Side-chain replacements in a minibinder against a Vibrio phosphodiesterase

A strand histidine, two places ahead of a threonine, is the most distinctive residue of the site examined on the target, RNA 2',3'-cyclic phosphodiesterase from Vibrio. The sequence used may represent a single domain of the protein.

Target sequence: MRLFFSLTFDNATKRDLATYQELLCAHGYNGRNTRQDNLHLTLAFIGECTDEHQQKLIDILHQLHSGCDTLRIDRLGSFRQKRSHLIWLGFGNNRALMRVQRELNSALKSQNFPSESKNYTPHITLLRHAIGHASLKEIHIKPRNIHVHSIALMESVYRENKLVYHVVDEIVQ

Starting minibinder, 72 residues: MTREELIKEAEELLIETYKQNPNEFPESKFGQEMQDRVAKAPKGDKAIRKVMVELLKELSADELKNLYEDLL

Predicted structure:
Amino acid sequence: MRLFFSLTFDNATKRDLATYQELLCAHGYNGRNTRQDNLHLTLAFIGECTDEHQQKLIDILHQLHSGCDTLRIDRLGSFRQKRSHLIWLGFGNNRALMRVQRELNSALKSQNFPSESKNYTPHITLLRHAIGHASLKEIHIKPRNIHVHSIALMESVYRENKLVYHVVDEIVQ
Amino acid sequence: MTREELIKEAEELLIETYKQNPNEFPESKFGQEMQDRVAKAPKGDKAIRKVMVELLKELSADELKNLYEDLL
């Protein structure tokens, strides 16, 4: 089982997030949209796991003391490549999110699971292989609060050239 | 461009992407395999780069060309 921890969003929030993909298209960006069902915020990637590892990860999830019920989207960002971008939504001061991520990271380290580096940047990926001429700075987005549905342990499955995410277990926020 | 040149260029593009965000990998079978091997590799740029080169060398000529174009 290929596992990761994520913040998840309900369907209404995912529809709202997808409007940012439409905004990018309207400003001339072309690329591969993250499918609406797959819109998420990764907290930690684990990788291929046994059933025993999965159970330990479920236990870590339920032992978390911190939570995050709201995110404030305040910018577009990118990771640049030679001729294209990965474009993402970024967040302002996210003390609750970073507290959850740090607590999770510490628990993962203590049980010898993979953990995130110090360079962790919380983001929601909107568009991959993006090509466009307008600067992202020219695309205005209004700051917006969104609700987090859960902190979840997720399974990633690749079927018929399609990436699908399943919730293994979750703590509703 | 020779196969060796393609592998070296793709390696540099992959490492640059990884340094910007260690959690972002291509949405492909290659990207999933790379992410899984990176997660289990020793920490450090040298170990990560070795994983990337090993995976790139496993690709066919067409797969390598397609991946390289996706990294641009």
């Amino acid at each position: 089982m290929r596992l990761f921890f994520s913040l998840t969003f309900d369907n209404a929030t995912k529809r709202d997030l997808a409007t940012y993909q439409e905004l990018l298209c309207a400003h001339g960006y072309n690329g591969r949209n993250t499918r609406q069902d797959n819109l998420h915020l990764t907290l930690a990637f684990i990788g291929e796991c046994t059933d025993e590892h999965q159970q330990k990860l479920i236990d870590i999830l339920h032992q978390l003391h911190s939570g995050c019920d709201t995110l404030r989207i305040d910018r577009l960002g990118s990771f640049r490549q030679k001729r294209s971008h990965l474009i993402w939504l970024g967040f302002g001061n996210n003390r609750a999110l970073m507290r959850v991520q740090r607590e999770l990271n510490s628990a993962l380290k203590s049980q010898n699971f993979p953990s995130e580096s110090k360079n962790y940047t919380p983001h929601i990926t909107l568009l991959r292989h993006a090509i466009g001429h307008a600067s992202l700075k020219e695309i205005h987005i209004k700051p917006r609060n969104i609700h987090v549905h859960s902190i979840a342990l997720m399974e990633s499955v690749y079927r018929e050239n399609k990436l699908v995410y399943h919730v293994v277990d979750e703590i509703v926020q | 461009m020779t196969r060796e040149e393609l592998i070296k260029e793709a390696e540099e593009l992959l490492i640059e992407t990884y340094k910007q965000n260690p959690n972002e990998f291509p949405e492909s079978k290659f990207g999933q395999e790379m992410q899984d091997r990176v997660a289990k590799a020793p920490k450090g740029d040298k170990a990560i780069r070795k994983v990337m080169v090993e995976l790139l060398k496993e690709l066919s000529a067409d797969e390598l060309k397609n991946l390289y174009e996706d990294l641009l």

All structures and binding outcomes here are computed, and none has been checked by experiment. Each trial makes one or more replacements in the binder and is compared with the incumbent, the best design up to that point. The first incumbent is the starting design, which cannot be placed reliably on the target.

Trial 1. D70N decreases predicted affinity. The replacement removes a negative charge from the binder's fourth helix while preserving side-chain size. Neither version docks with confidence, so no contact accounts for the result, and the starting design is kept.

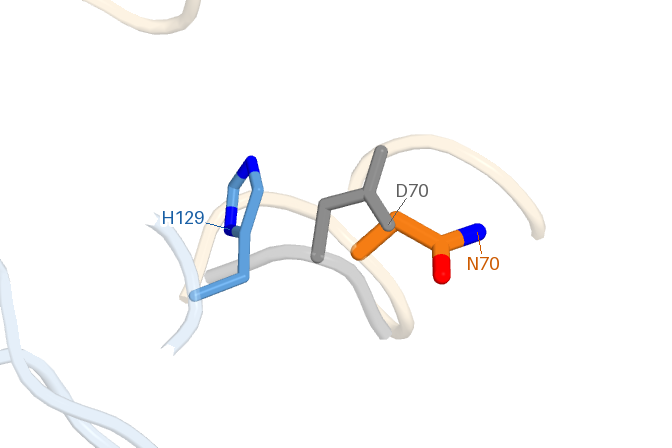
D70N is shown with target His129, with the old side chain in gray, the new one in orange and target residues in blue. These views use one predicted model apiece and draw its polar contacts as dashes; only those that persist from model to model count as bonds in the text.

Trial 2. With Q20H, predicted affinity decreases. An imidazole ring takes the place of a flexible amide in the binder's first helix. The binding mode remains uncertain, leaving the cause open, and Gln20 stays.

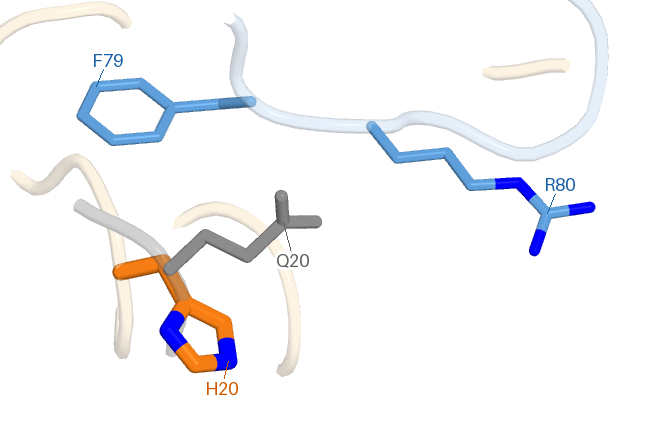
Q20H is shown with target Phe79 and Arg80.

Trial 3. E27I+L72E lowers predicted affinity. One binder loop position loses a carboxylate and the C-terminal residue gains one. With no dependable model of either complex, the two effects cannot be separated, and both replacements are dropped.

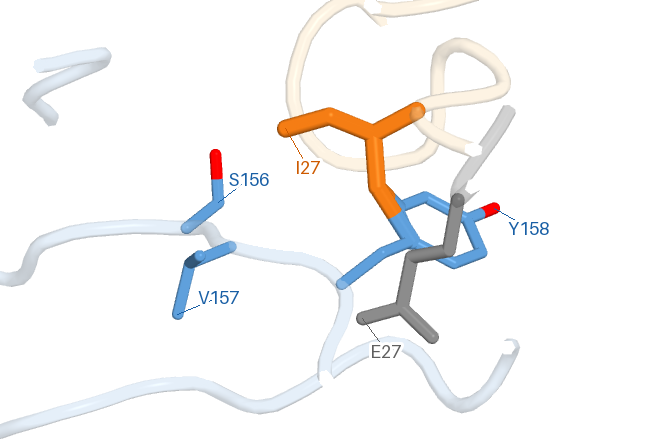
E27I is shown with target Ser156, Val157 and Tyr158, the old binder overlaid on the new pose.

Trial 4. Predicted affinity decreases with Q20R+Q32G+A39I. The binder gains a positive charge in its first helix, and a glycine and a branched side chain in its second. Both of the latter can be costly to a helix, but the placement is too uncertain to support an explanation. The incumbent is unchanged.

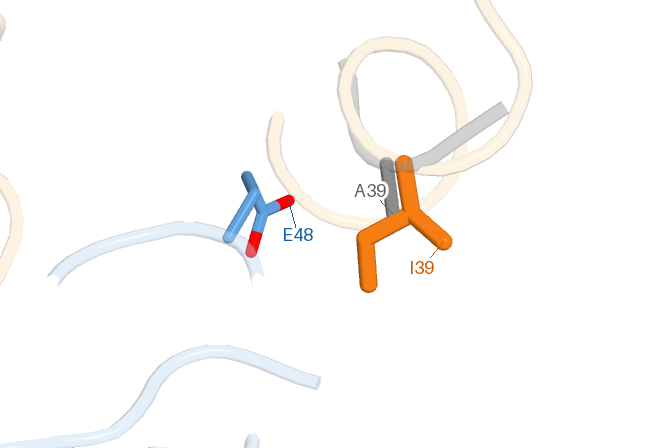
A39I is shown with target Glu48, the old binder overlaid on the new pose.

Trial 5. F25S+L71F also decreases predicted affinity. An aromatic ring leaves a binder loop and another appears in the fourth helix. No trustworthy interface emerges to explain the loss, and the pair is discarded.

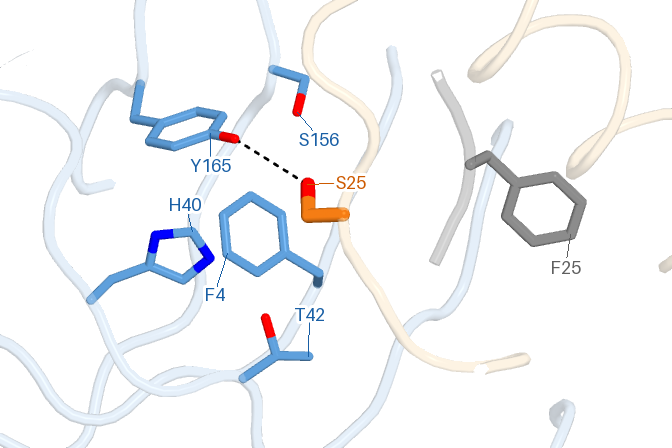
F25S is shown with target Phe4, His40, Thr42, Ser156 and Tyr165, the old binder overlaid on the new pose.

Trial 6. Q20R alone gives a decrease in predicted affinity. Arginine in the first helix is therefore unfavorable even without its companions from trial 4. The docking is again unresolved, so the reason is unknown, and the binder keeps Gln20.

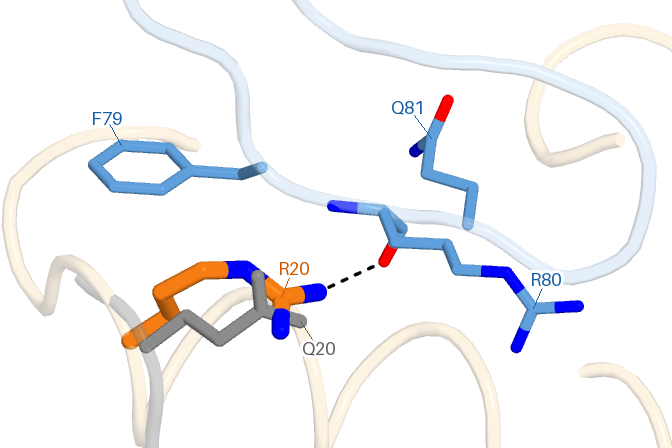
Q20R is shown with target Phe79, Arg80 and Gln81.

Trial 7. For L72K, predicted affinity falls. The binder's hydrophobic terminal side chain becomes a positively charged one, with no credible contacts to compare on either side. Leu72 is retained.

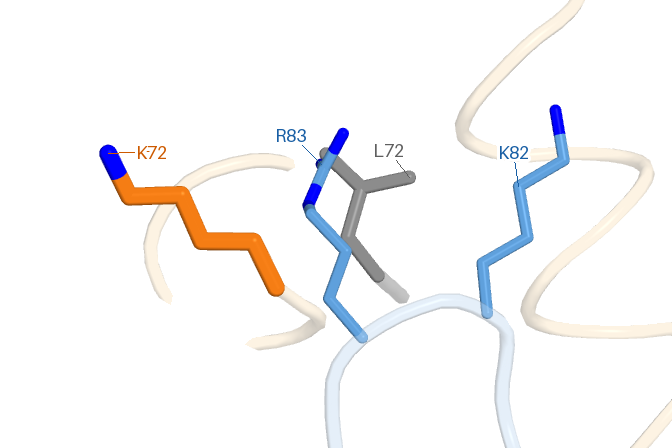
L72K is shown with target Lys82 and Arg83.

Trial 8. E24Y+D70M decreases predicted affinity. Two binder acids, in a loop and in the fourth helix, give way to larger neutral residues. The position of the binder is still doubtful and neither replacement can be blamed individually. Neither is kept.

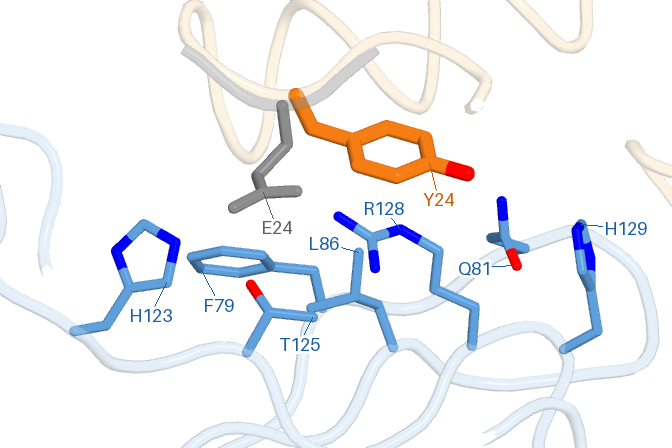
E24Y is shown with target Phe79, Leu86, His123, Thr125 and Arg128.

Trial 9. Predicted affinity drops with Q32D+D36Y. The pair moves a carboxylate one turn back along the binder's second helix and puts a ring in its former place. No settled binding mode is available for interpretation, and the starting design stands.

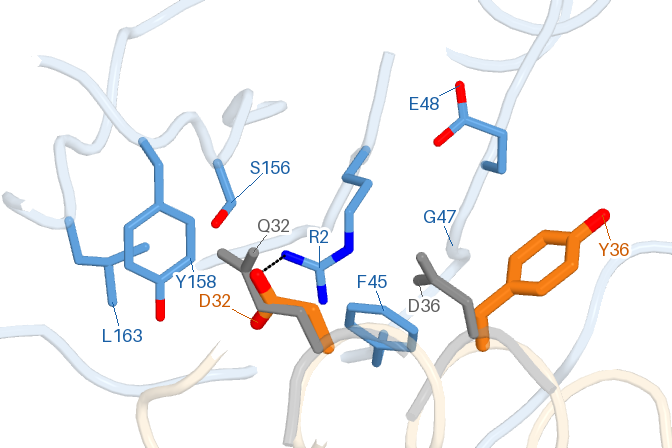
D36Y and Q32D are shown with target Arg2, Phe45, Glu48, Tyr158 and Leu163.

Trial 10. E27S+D70S+L71G results in decreased predicted affinity. A binder loop residue and two neighbors in the fourth helix all shrink, and two negative charges disappear. The complex remains poorly defined, so contacts offer no explanation, and the set is dropped.

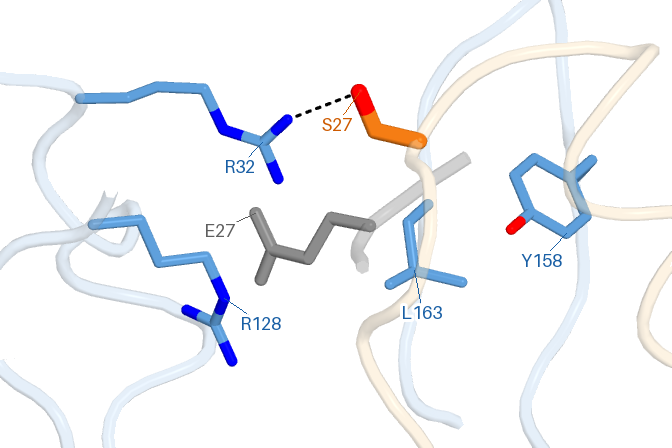
E27S is shown with target Arg32, Arg128, Tyr158 and Leu163.

Trial 11. L13M+E16Q+K40Y produces a large increase in predicted affinity. Where there was no reliable placement, there is now a defined interface. In the binder's first helix, Met13 lies against target Lys82, while Gln16 makes no persistent contact. In the second helix, Tyr40 hydrogen-bonds to the backbone of target Ile46 and rests on Pro114. Tyrosine plausibly suits this spot because it offers both a flat face for the proline ring and a hydroxyl for the backbone, and flexible methionine can fit along the hydrocarbon part of a lysine. No replacement is tested alone, so the credit is shared, and all three enter the incumbent.

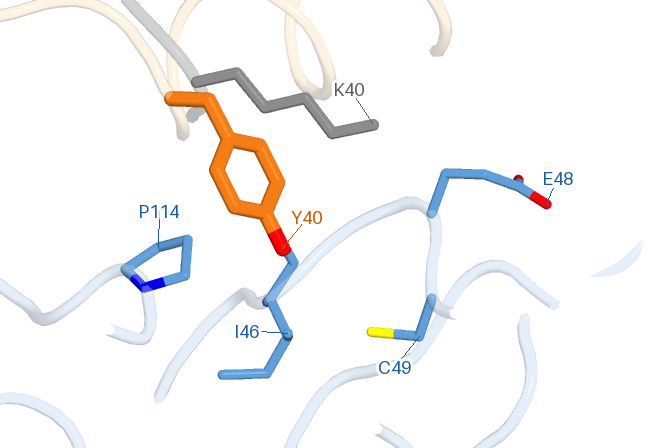
K40Y is shown with target Ile46, Glu48, Cys49 and Pro114.

Trial 12. With F30T+L55K, predicted affinity increases. Hydrophobic residues in the binder's second and third helices become polar, and neither position engages the target consistently before or after. Elsewhere, binder Tyr40 gains a hydrogen bond to the backbone of target Glu48. The benefit may be indirect, through the way the helices settle, but it cannot be assigned to either replacement. Both are carried forward.

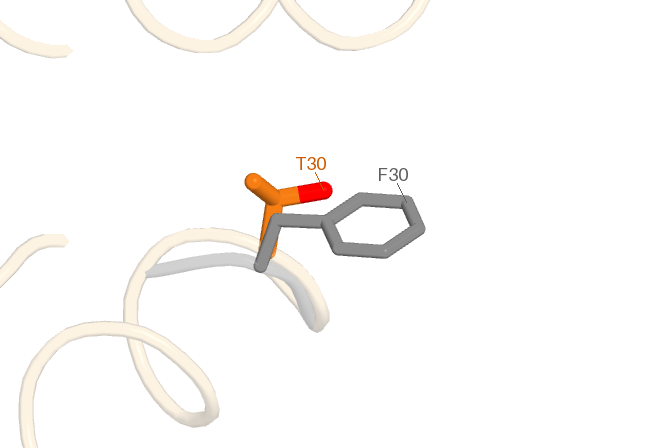
F30T is shown, with no target residue near enough to be drawn.

Trial 13. E27R leaves predicted affinity essentially unchanged. Binder Glu27, in a loop, forms salt bridges with target Arg32 and Arg128 and lies against Arg128 and Leu163. Arg27 preserves that packing but gives up the salt bridges and brings a positive charge close to Arg128. Meanwhile, binder Asp70 pairs with target Arg32, and the backbone of binder Lys29 hydrogen-bonds to target Tyr158. These gains may offset the charge reversal. The incumbent keeps Glu27.

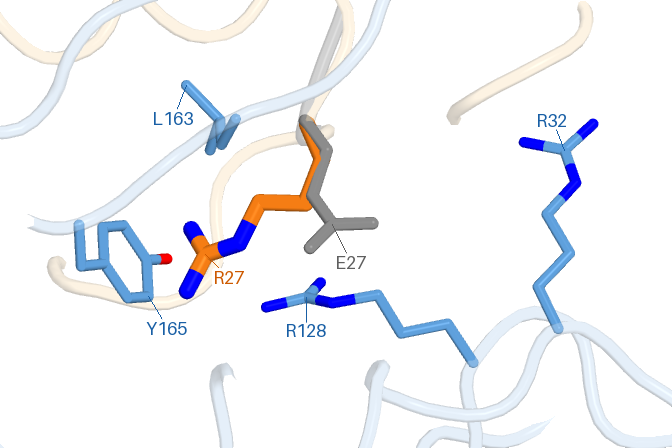
E27R is shown with target Arg32, Arg128, Leu163 and Tyr165.

Trial 14. Predicted affinity decreases sharply with K29Q+L71E. In the binder's second helix, Gln29 leans on target Tyr158 as Lys29 did. In the fourth, Leu71 only grazes target Gln81 and Lys82, whereas Glu71 makes a backbone hydrogen bond to target His129. The losses appear elsewhere: binder Gln20 and Leu72 no longer pack against target Arg80 and Lys82, respectively, and binder Glu27 loses its salt bridge to target Arg32. This suggests a wider shift of the interface, though which replacement drives it is unknown. The pair is dropped.

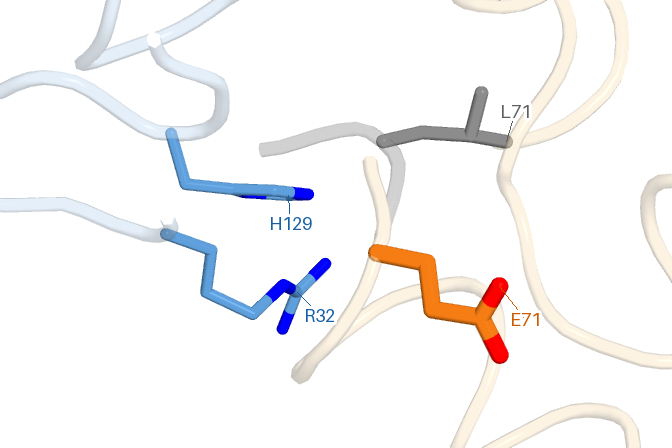
L71E is shown with target Arg32 and His129, the old binder overlaid on the new pose.

Trial 15. E24S+L72F brings a large decrease in predicted affinity. From its binder loop, Glu24 contacts target Leu86 and His123, hydrogen-bonds to His123 and Thr125, and forms a salt bridge with Arg128. Serine is short and uncharged, and merely brushes target Phe79 and Leu86. At the binder's terminus, Leu72 makes backbone hydrogen bonds along target Lys82, Arg83 and Ser84 and packs against the first two; Phe72 retains only the packing on Lys82. Binder Glu27 also loses its salt bridge to target Arg32. Either disrupted network could explain the result, and the incumbent keeps Glu24 and Leu72.

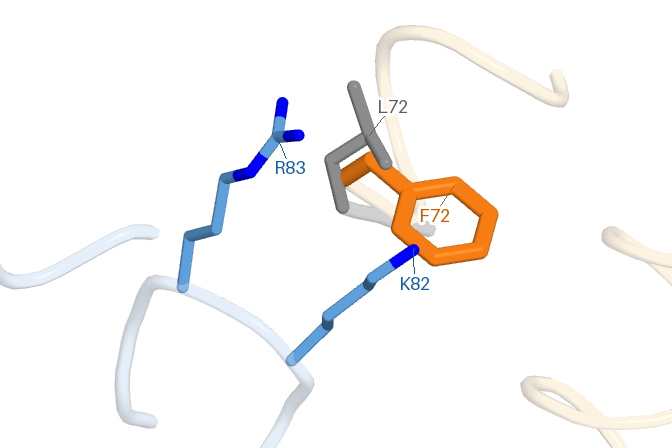
L72F is shown with target Lys82 and Arg83.

Trial 16. D70E has little effect on predicted affinity. Asp70, in the binder's fourth helix, has only marginal contact with target Gln81 and His129. The longer Glu70 keeps the charge and makes a backbone hydrogen bond to His129, but binder Leu72 stops packing against target Lys82. The gain and loss may cancel, and Asp70 stays.

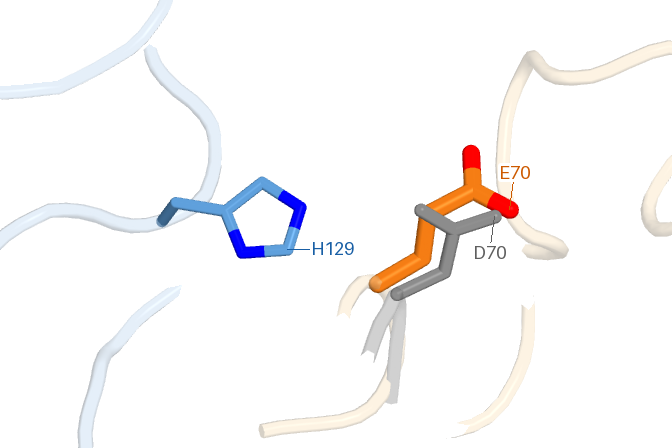
D70E is shown with target His129.

Trial 17. N23Y increases predicted affinity. Asn23, in a binder loop, only hydrogen-bonds to target Glu116. Tyr23 bonds to that residue's backbone and nestles against target Thr42, Ala44, Phe45, Glu116 and Tyr120. Its binder neighbors adjust: Pro22 gains packing on target Glu116 and Asn119, and Asn21 trades a hydrogen bond to target His123 for one to the Thr121 backbone. Binder Tyr40 loses its bond to the target Glu48 backbone. The ring probably fills a partly hydrophobic pocket that asparagine leaves open, while its hydroxyl preserves a polar link. The replacement is kept.

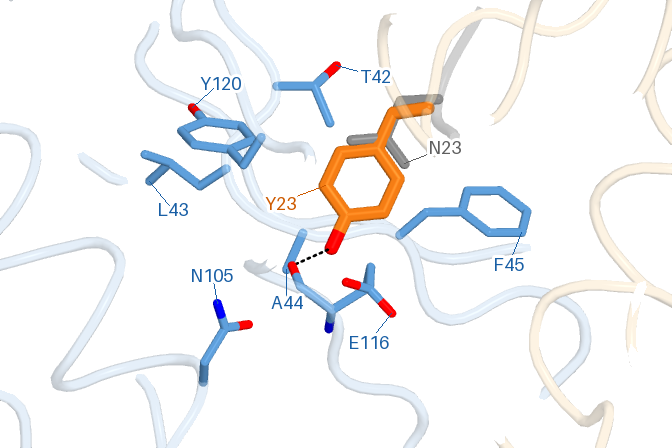
N23Y is shown with target Thr42, Ala44, Phe45, Glu116 and Tyr120.

The best design overall is that of trial 17, carrying L13M+E16Q+N23Y+F30T+K40Y+L55K. Its predicted affinity is far above that of the starting design, and its interface is modelled with confidence.

Final sequence: MTREELIKEAEEMLIQTYKQNPYEFPESKTGQEMQDRVAYAPKGDKAIRKVMVEKLKELSADELKNLYEDLL

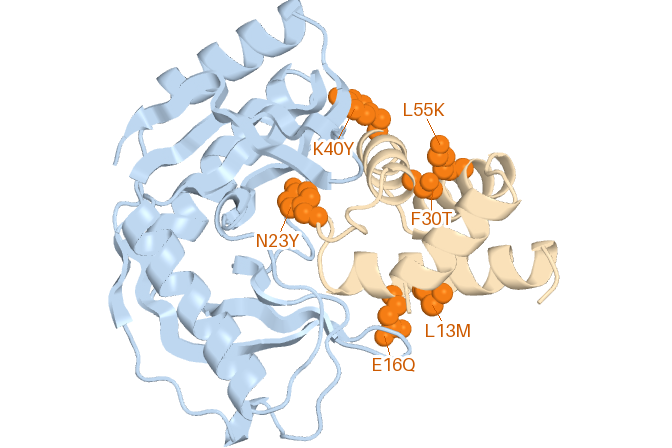
The final complex is shown with the target in pale blue, the binder in pale orange and side chains that differ from the start as orange spheres.

Against this target, the predictions favor a binder loop that presents an aromatic and an acid side by side. Tyrosine at binder position 23 fits among target Thr42, Ala44, Phe45 and Tyr120, and is the only gain traced to a single replacement. Glutamate at binder position 24 reaches target His123, Thr125 and Arg128. Binder Glu27 complements target Arg32 and Arg128, although arginine is tolerated in its place.

The helices support this loop in the model. Binder Tyr40 serves target Pro114 and the Ile46 backbone, binder Gln32 and Asp36 engage target Arg2, and binder Gln35 and Ala39 cover target Phe45. Binder Gln20 meets target Phe79 and Arg80, while binder Glu9 and Met13 give target Lys82 a countercharge and a nonpolar surface. With leucine at position 72, the binder's backbone pairs with the target loop from Lys82 to Ser84. Polar residues at binder positions 30 and 55 are favored as a pair, without direct contact.

The predictions disfavor shortening binder Glu24 while enlarging Leu72, and combining glutamine at binder position 29 with glutamate at 71. With less certainty, they also disfavor histidine or arginine at binder position 20, asparagine at 70 and lysine at 72. A like-charge pairing persists between binder Lys43 and target Lys109, and the effect of removing it is untested.